Designing a minibinder against a bacterial leucine-binding protein domain

The target was a bacterial protein containing a leucine-binding protein domain.

Target sequence: MSSCWYSAQLDNPINRRFVAAYRADNGYDPGQYASGTYLYGEVLFAAIEALKGRIEDKQAFIKALRAVRVDTLRGPIAFDDYGNVVGNIYIRKVERKDGRLVNTPVYTYPNVSQFWTYDPKEFLKQPVYSRDWPPMKAGA

The site was mostly helical, with aromatic and aliphatic target residues such as Y38, L44, F45 and I48 lying alongside charged R17, D25, E42 and E49. An 80-residue minibinder met it mainly through binder helices 3 and 4.

Starting binder sequence: MKEEIKELFKNPHKLTFKEFVEIMKKIPKKENKYLYLVMKHLIERLKEKYNSESKEFKIILAQFFKYFFKFGLSFLKFFS

In silico complex, binder last:
Amino acid sequence: MSSCWYSAQLDNPINRRFVAAYRADNGYDPGQYASGTYLYGEVLFAAIEALKGRIEDKQAFIKALRAVRVDTLRGPIAFDDYGNVVGNIYIRKVERKDGRLVNTPVYTYPNVSQFWTYDPKEFLKQPVYSRDWPPMKAGA
Amino acid sequence: MKEEIKELFKNPHKLTFKEFVEIMKKIPKKENKYLYLVMKHLIERLKEKYNSESKEFKIILAQFFKYFFKFGLSFLKFFS
């Protein structure tokens, strides 16, 4: 059992489409790195779309990024007052499915803020980005 | 090749979607594998929402490219 903010087995239309396309290109499921990059793109696009592409005002752009609330491949997300992503954390079980090992989500903790080591002053100066929850070690 | 790509992205709002795809093909996959894959799949999803030849889509896409590449390499290093 492990916890994570993502599984390629998540059953939502955005993730199903991304996983299908990713597998068509690569022959295997996306991991946290590929899915995290996609999530960054989703957040960035949502902010740019909200401003209709008018992001010359840096303060307005940062505000739009922090105001993103959107359904994503990892489920719905938002950002807290410190810019940390708030969303689902999944407890995952390793299973064999169609002759391969997958991380099947078996429980969901909704609306979890992902606190990572960061300097709040530096964070408030930067564009918002998602930080992963470290995978918990599997229990014996 | 890297300097050629940087020159093209100086004015990203002038790039057509087709020109952007050709630029992405020239980037070495090892250095840009996840950026290329994300751009490919995300842009196909966006084209279903927008007419890819519209002025609105081109403006939004150009701004997206500008900031996605600005932070993309730094983002990848955090997870490597």

All structures and outcomes here were computed predictions, not laboratory measurements. Each variant was built on and compared with the template, the best design up to that point. Mutations were always in the binder, and target residues are identified as such.

1. The effect of E48→W on predicted binding was negative. E48, on helix 3, had formed a salt bridge with target R17, and the variant could not be placed reliably. Tryptophan can stack against arginine but cannot balance its charge, which probably mattered here.

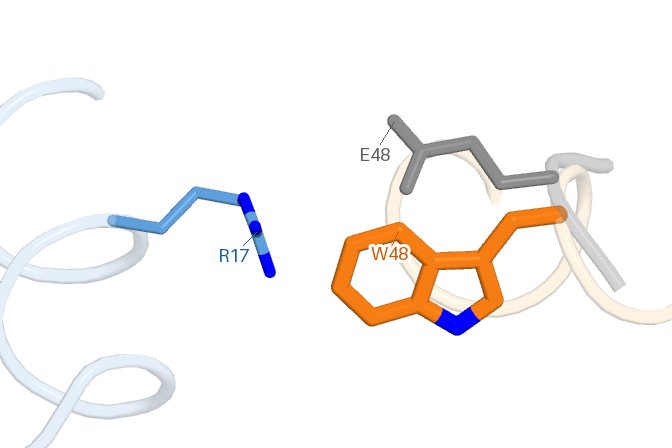
E48→W near target R17, with the old side chain gray, the new one orange and target residues blue. In every panel, a dashed line is a polar contact in that particular model; the text counts only contacts that most of the models share.

2. Predicted binding after L15→Y + Y50→F + F79→Y was weaker. Of these loop residues, only Y50 had made steady contact, packing against target E49 and hydrogen-bonding to it. Phenylalanine lacks the hydroxyl for that bond, a possible cause, although no dependable pose emerged.

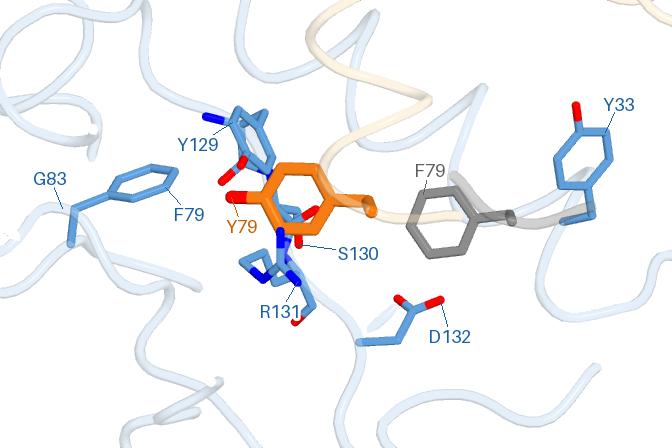
F79→Y overlaid on the template's pose, near target Y33, F79 and G83.

3. Incorporating E44→F was expected to reduce affinity. E44, on helix 3, had only grazed target R17, and the variant's position was uncertain. Removing an acid near an arginine may have hurt, but so faint a contact explained little.

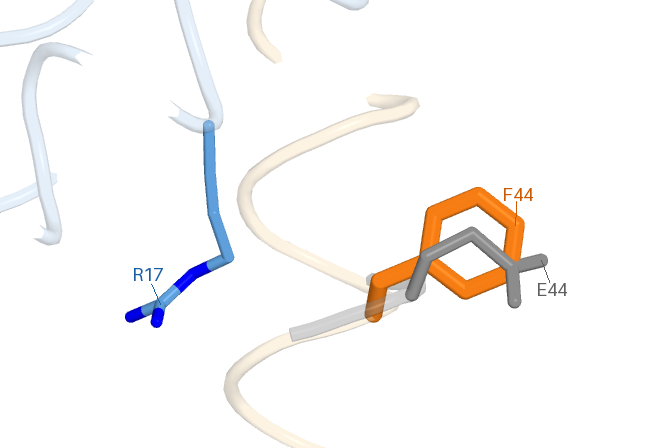
E44→F beside target R17.

4. The model suggested that L35→R + K40→T + L42→Y + F75→Y greatly hindered recognition of the target. L42 had nestled against target Y38, G41 and E42, and F75 against target Y40, while L35 and K40 were peripheral. Tyrosine may have been too bulky at 42, but no trustworthy pose was available to check this.

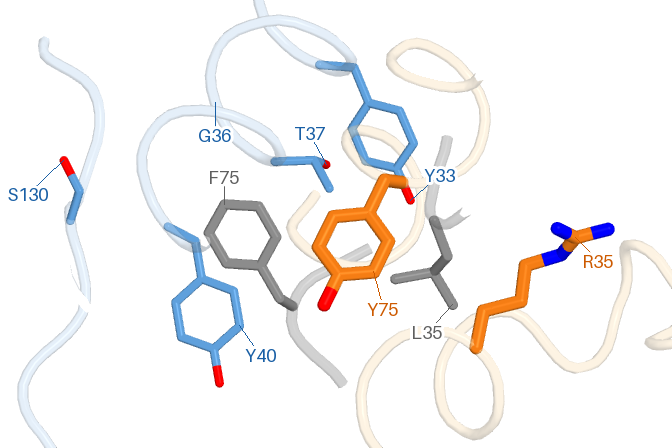
F75→Y and L35→R overlaid on the template's pose, near target Y33, T37 and Y40.

5. With I59→L + Q63→Y + F75→S, the binder was predicted to hold the target less firmly. I59 had made little contact, but Q63, on helix 4, had lain against target I48, G53 and I55 and hydrogen-bonded to that glycine's backbone. Losing its amide, or the F75 ring beside target Y40, could have contributed. The pose was unresolved.

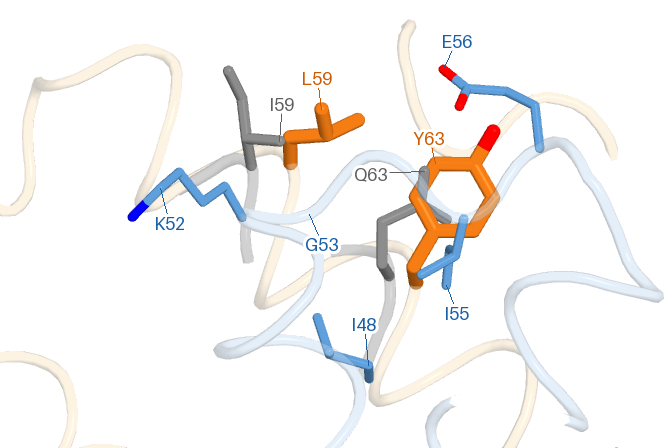
Q63→Y and I59→L near target I48, K52, G53 and I55.

6. Against the template, L46→Y likely won on binding. Both leucine and tyrosine at this helix 3 position rested on target F45, so the gain presumably came from a better fit between aromatic rings. The variant became the template.

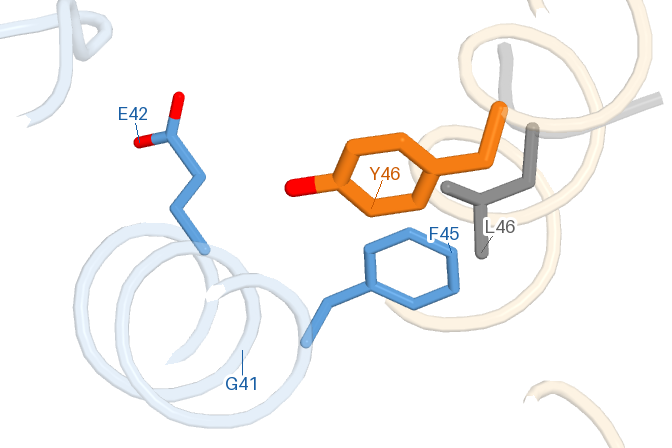
L46→Y near target G41, E42 and F45.

7. The effect of L42→M + Q63→N + F64→Q + F71→H on modelled binding was roughly neutral. In a shifted pose, M42 additionally reached target E42 and F45, N63 kept the backbone bond to target G53, and Q64 bonded to the backbone of target G41. H71 gave up the contact with target L44, and hydrogen bonds were lost elsewhere. Gains and losses apparently cancelled, and the template stayed.

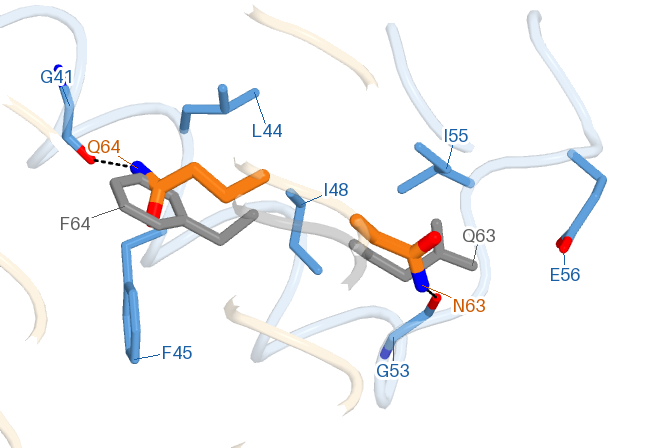
F64→Q and Q63→N near target G41, L44, F45, I48 and G53.

8. Computed binding after L42→M + K49→R + F75→Y was weaker. The binder adopted a different pose, with M42 leaving target Y38 for target L44 and F45. R49 preserved the salt bridge to target E49, and Y75 leaned on target Y40. These reasonable contacts did not account for the loss.

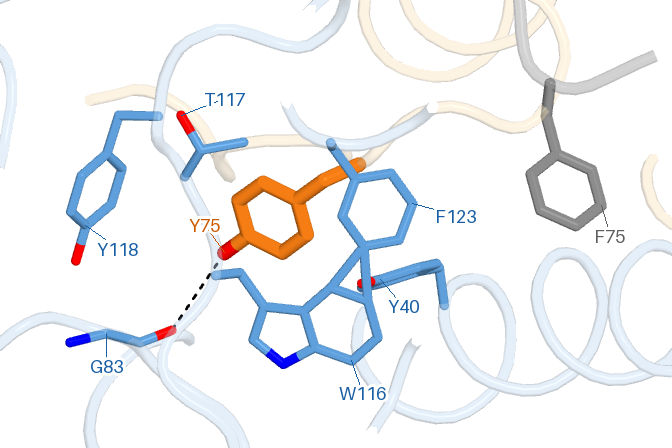
F75→Y near target Y40, W116 and Y118, with the old binder overlaid on the new pose.

9. Incorporating N32→D + K33→P + Y34→V was predicted to boost affinity greatly. At the start of helix 3, D32 gained a hydrogen bond to target Y33, while P33 gave up the lysine's bonds to target N26 and Y28. V34 left target Y22 but stayed against target Y33 and A34. Aspartate followed by proline often stabilizes a helix's beginning, a plausible but untested explanation. All three mutations entered the template.

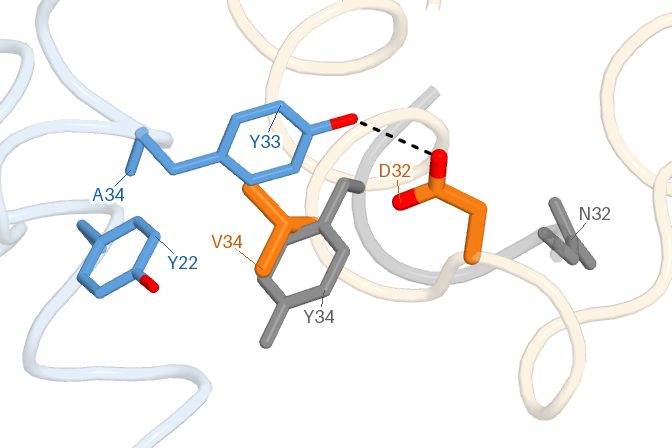
Y34→V and N32→D near target Y22, Y33 and A34, with the old binder overlaid on the new pose.

10. The model suggested that H41→E + Y46→S + F57→A + I59→E severely hindered recognition. E41 gained a salt bridge to target R17 but lost the histidine's contacts with target F18 and D25. S46 offered target F45 a much smaller side chain, and A57 no longer brushed it. E59 brought a like charge close to target E56, and Q63 lost its bond to target G53. Poorer packing and repulsion probably outweighed the new ion pair.

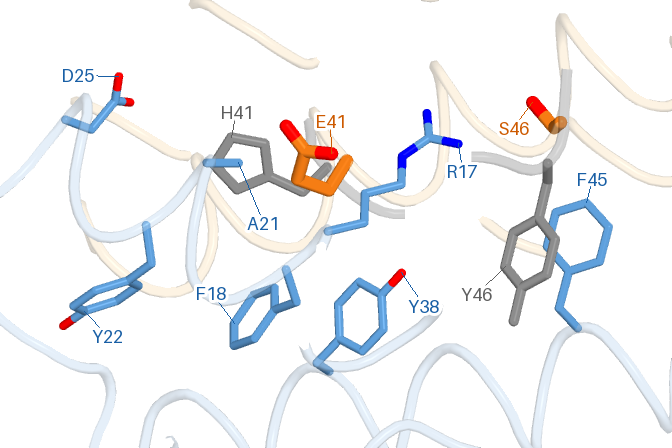
H41→E and Y46→S near target R17, F18, D25 and F45.

11. With E56→Q + F68→V + F75→M + L76→K, the binder was expected to hold the target more firmly. Q56, on helix 4, hydrogen-bonded to the backbone of target K52, and M75 stayed on target Y40. V68 shed most of the phenylalanine's packing, and K76 left target Y33. The pose shifted, bringing V34, Y50 and F64 onto target T37, F45 and I48 respectively, though the D32 bond was lost. The binder may have seated better overall, and the whole set was carried forward.

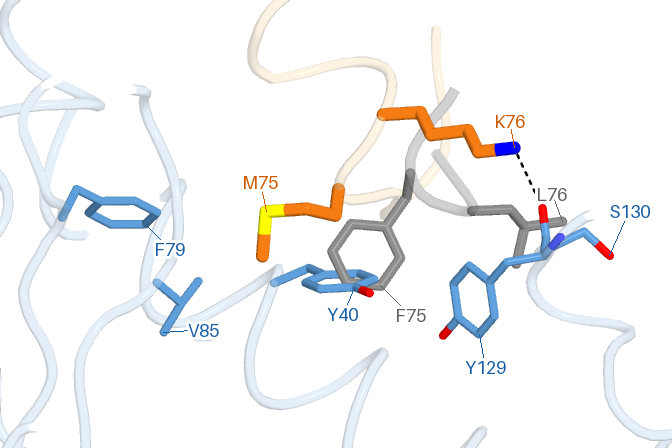
F75→M and L76→K near target Y40, F79 and Y129, with the old binder overlaid on the new pose.

12. Against the template, V34→A + K40→Y + L42→W likely lost on binding by a wide margin. No credible pose was found. Alanine offered less surface to target Y33, A34 and T37, tyrosine could not keep the K40 salt bridge to target D25, and tryptophan may have crowded target Y38 and G41.

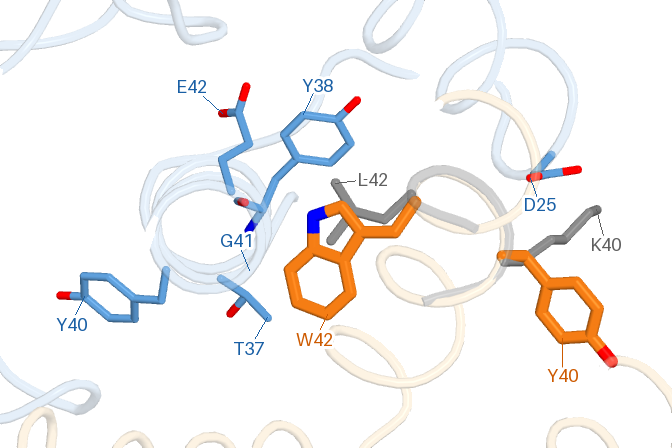
L42→W and K40→Y overlaid on the template's pose, near target D25, Y38 and G41.

13. The effect of V38→T on predicted binding was negative. Both residues sat against target T37 and Y38. Threonine resembles valine in shape but swaps a methyl for a hydroxyl, suggesting that this helix 3 position preferred a nonpolar side chain.

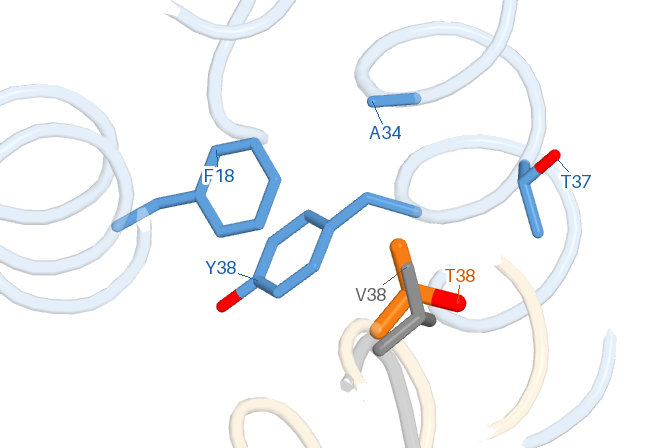
V38→T near target F18, A34, T37 and Y38.

14. Modelled binding after L37→M + L42→I + E48→L + S80→D was much weaker. M37 stayed on target D25, and position 80 remained marginal. However, I42 lost target G41, L48 could not pair with target R17, and Y50 stopped packing on target F45 and E49. The broken salt bridge, as in variant 1, was a likely contributor.

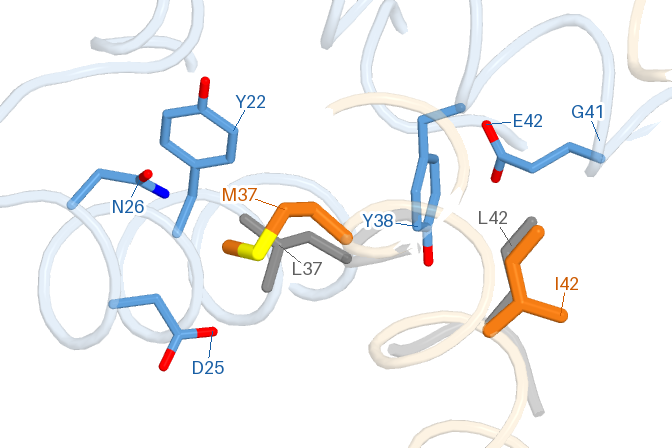
L42→I and L37→M near target Y22, D25, Y38 and G41.

15. Incorporating L42→I + Y46→L + L61→I + V68→M was predicted to reduce affinity sharply. I42 added target E42, M68 packed on target Y40, G41 and L44, and I61 remained peripheral. But the pose moved, breaking the H41 bond to target D25 and the Q63 bond to target G53. L46 also undid the favorable mutation of variant 6, which probably contributed.

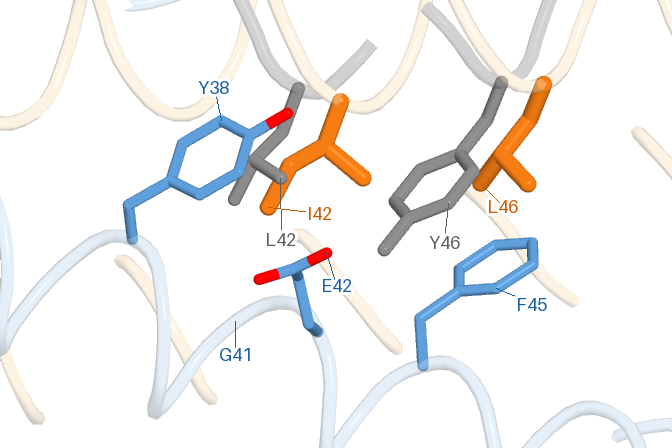
L42→I and Y46→L near target Y38, G41, E42 and F45.

16. The model suggested that L35→M + Q63→D + L73→Y strongly hindered recognition. M35 remained marginal, while Y73 traded target G41 for target P120. D63 lost the backbone bond to target G53, perhaps because a carboxylate cannot donate a hydrogen bond as an amide can. The pose shifted, and K40 lost its salt bridge to target D25.

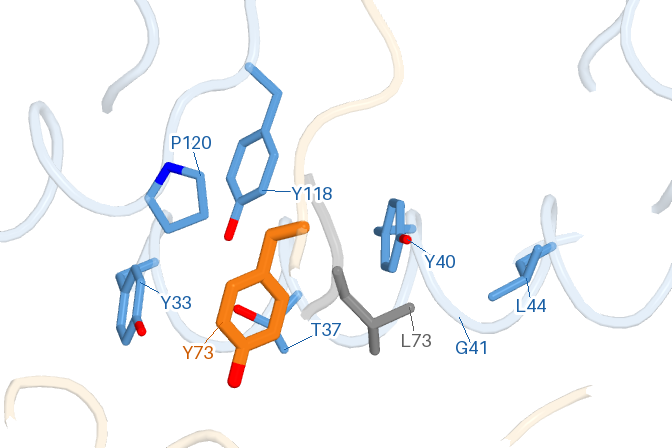
L73→Y near target T37, Y40, G41 and P120.

17. With L37→F, the binder was predicted to hold the target about as firmly. Leucine had touched target D25, and the larger ring also reached target F18, A21 and Y22. However, K40 and H41 lost their polar links to target D25, seemingly offsetting the extra packing. The mutation was not kept.

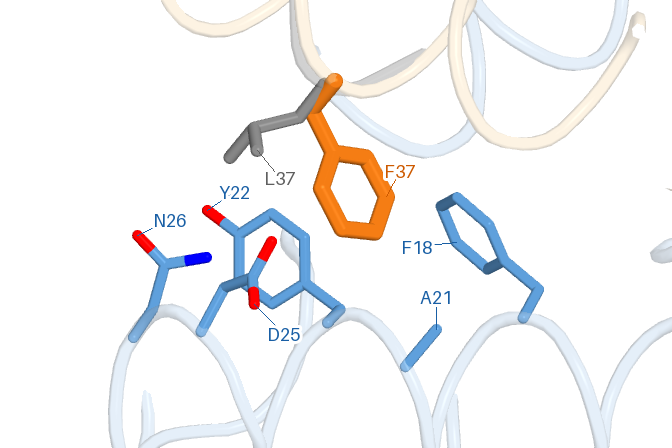
L37→F near target F18, A21, Y22 and D25.

18. Against the template, L42→I + R45→Q + Q63→E likely lost heavily on binding. I42 added target F45. Q45 kept the hydrogen bond to target Y38 but lost the arginine's salt bridge to target E42 and its packing on target R17. E63 lost target I48, I55 and the backbone bond to G53. Both the missing positive charge and the missing amide were plausible causes.

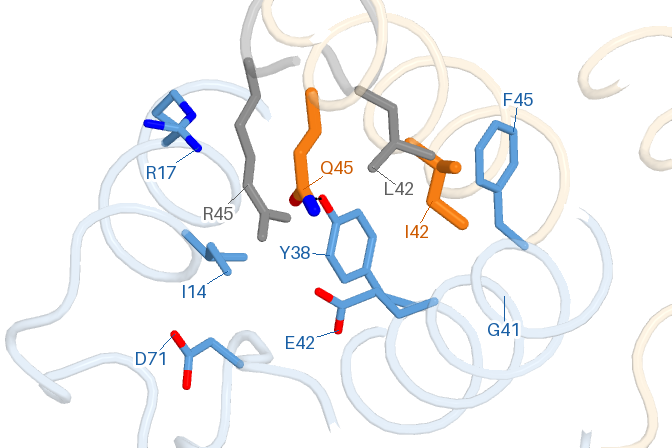
R45→Q and L42→I near target I14, R17, Y38 and E42.

19. The effect of K49→H + Y50→F + M75→I on computed binding was negative. H49 and F50 made no lasting target contact, so the salt bridge and hydrogen bond to target E49 vanished, along with packing on target F45. I75 moved from target Y40 to Y118. Leaving that glutamate unpartnered probably hurt.

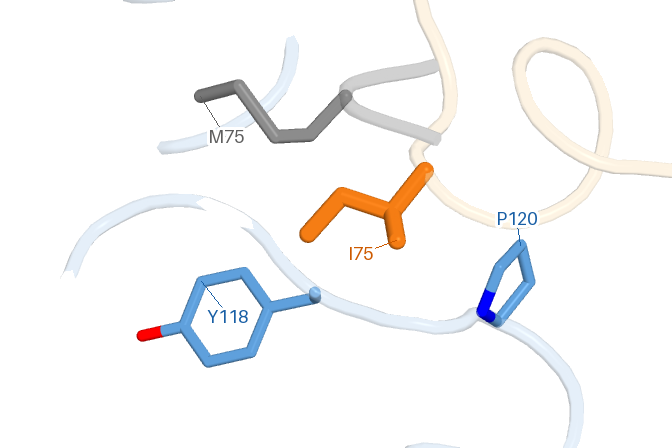
M75→I near target Y118 and P120, with the old binder overlaid on the new pose.

The best design was variant 11, carrying N32→D + K33→P + Y34→V + L46→Y + E56→Q + F68→V + F75→M + L76→K. It was predicted to bind far better than the starting binder, and its interface was modelled with confidence.

Final binder sequence: MKEEIKELFKNPHKLTFKEFVEIMKKIPKKEDPVLYLVMKHLIERYKEKYNSESKQFKIILAQFFKYVFKFGLSMKKFFS

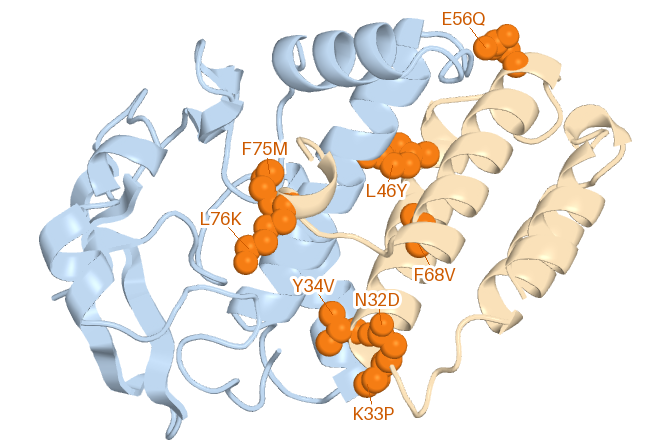
The final complex, with the target pale blue, the binder pale orange and side chains that differ from the start as orange spheres.

Overall, the predictions favored a nonpolar center flanked by matched charges. Single mutations supported tyrosine over leucine at binder position 46, against target F45, and valine over threonine at 38. Binder L42, I60, F64 and Y67 covered the surface from target Y38 to F61, while loop residues L73, M75 and F78 gathered around target Y40. Around the edge, the predictions favored binder E48 for target R17, R45 for target E42, K49 and Y50 for target E49, and K40 and H41 for target D25. Binder amides at 56 and 63 suited the backbone of target K52 and G53, and the D32, P33, V34 segment helped as a group.

The predictions argued against hydrophobic replacements for binder E44 or E48. Variants with an acid at 63, or with isoleucine or a large aromatic at 42, also fared badly, although always alongside other mutations. Extra packing brought no predicted gain when it came at the expense of existing polar contacts.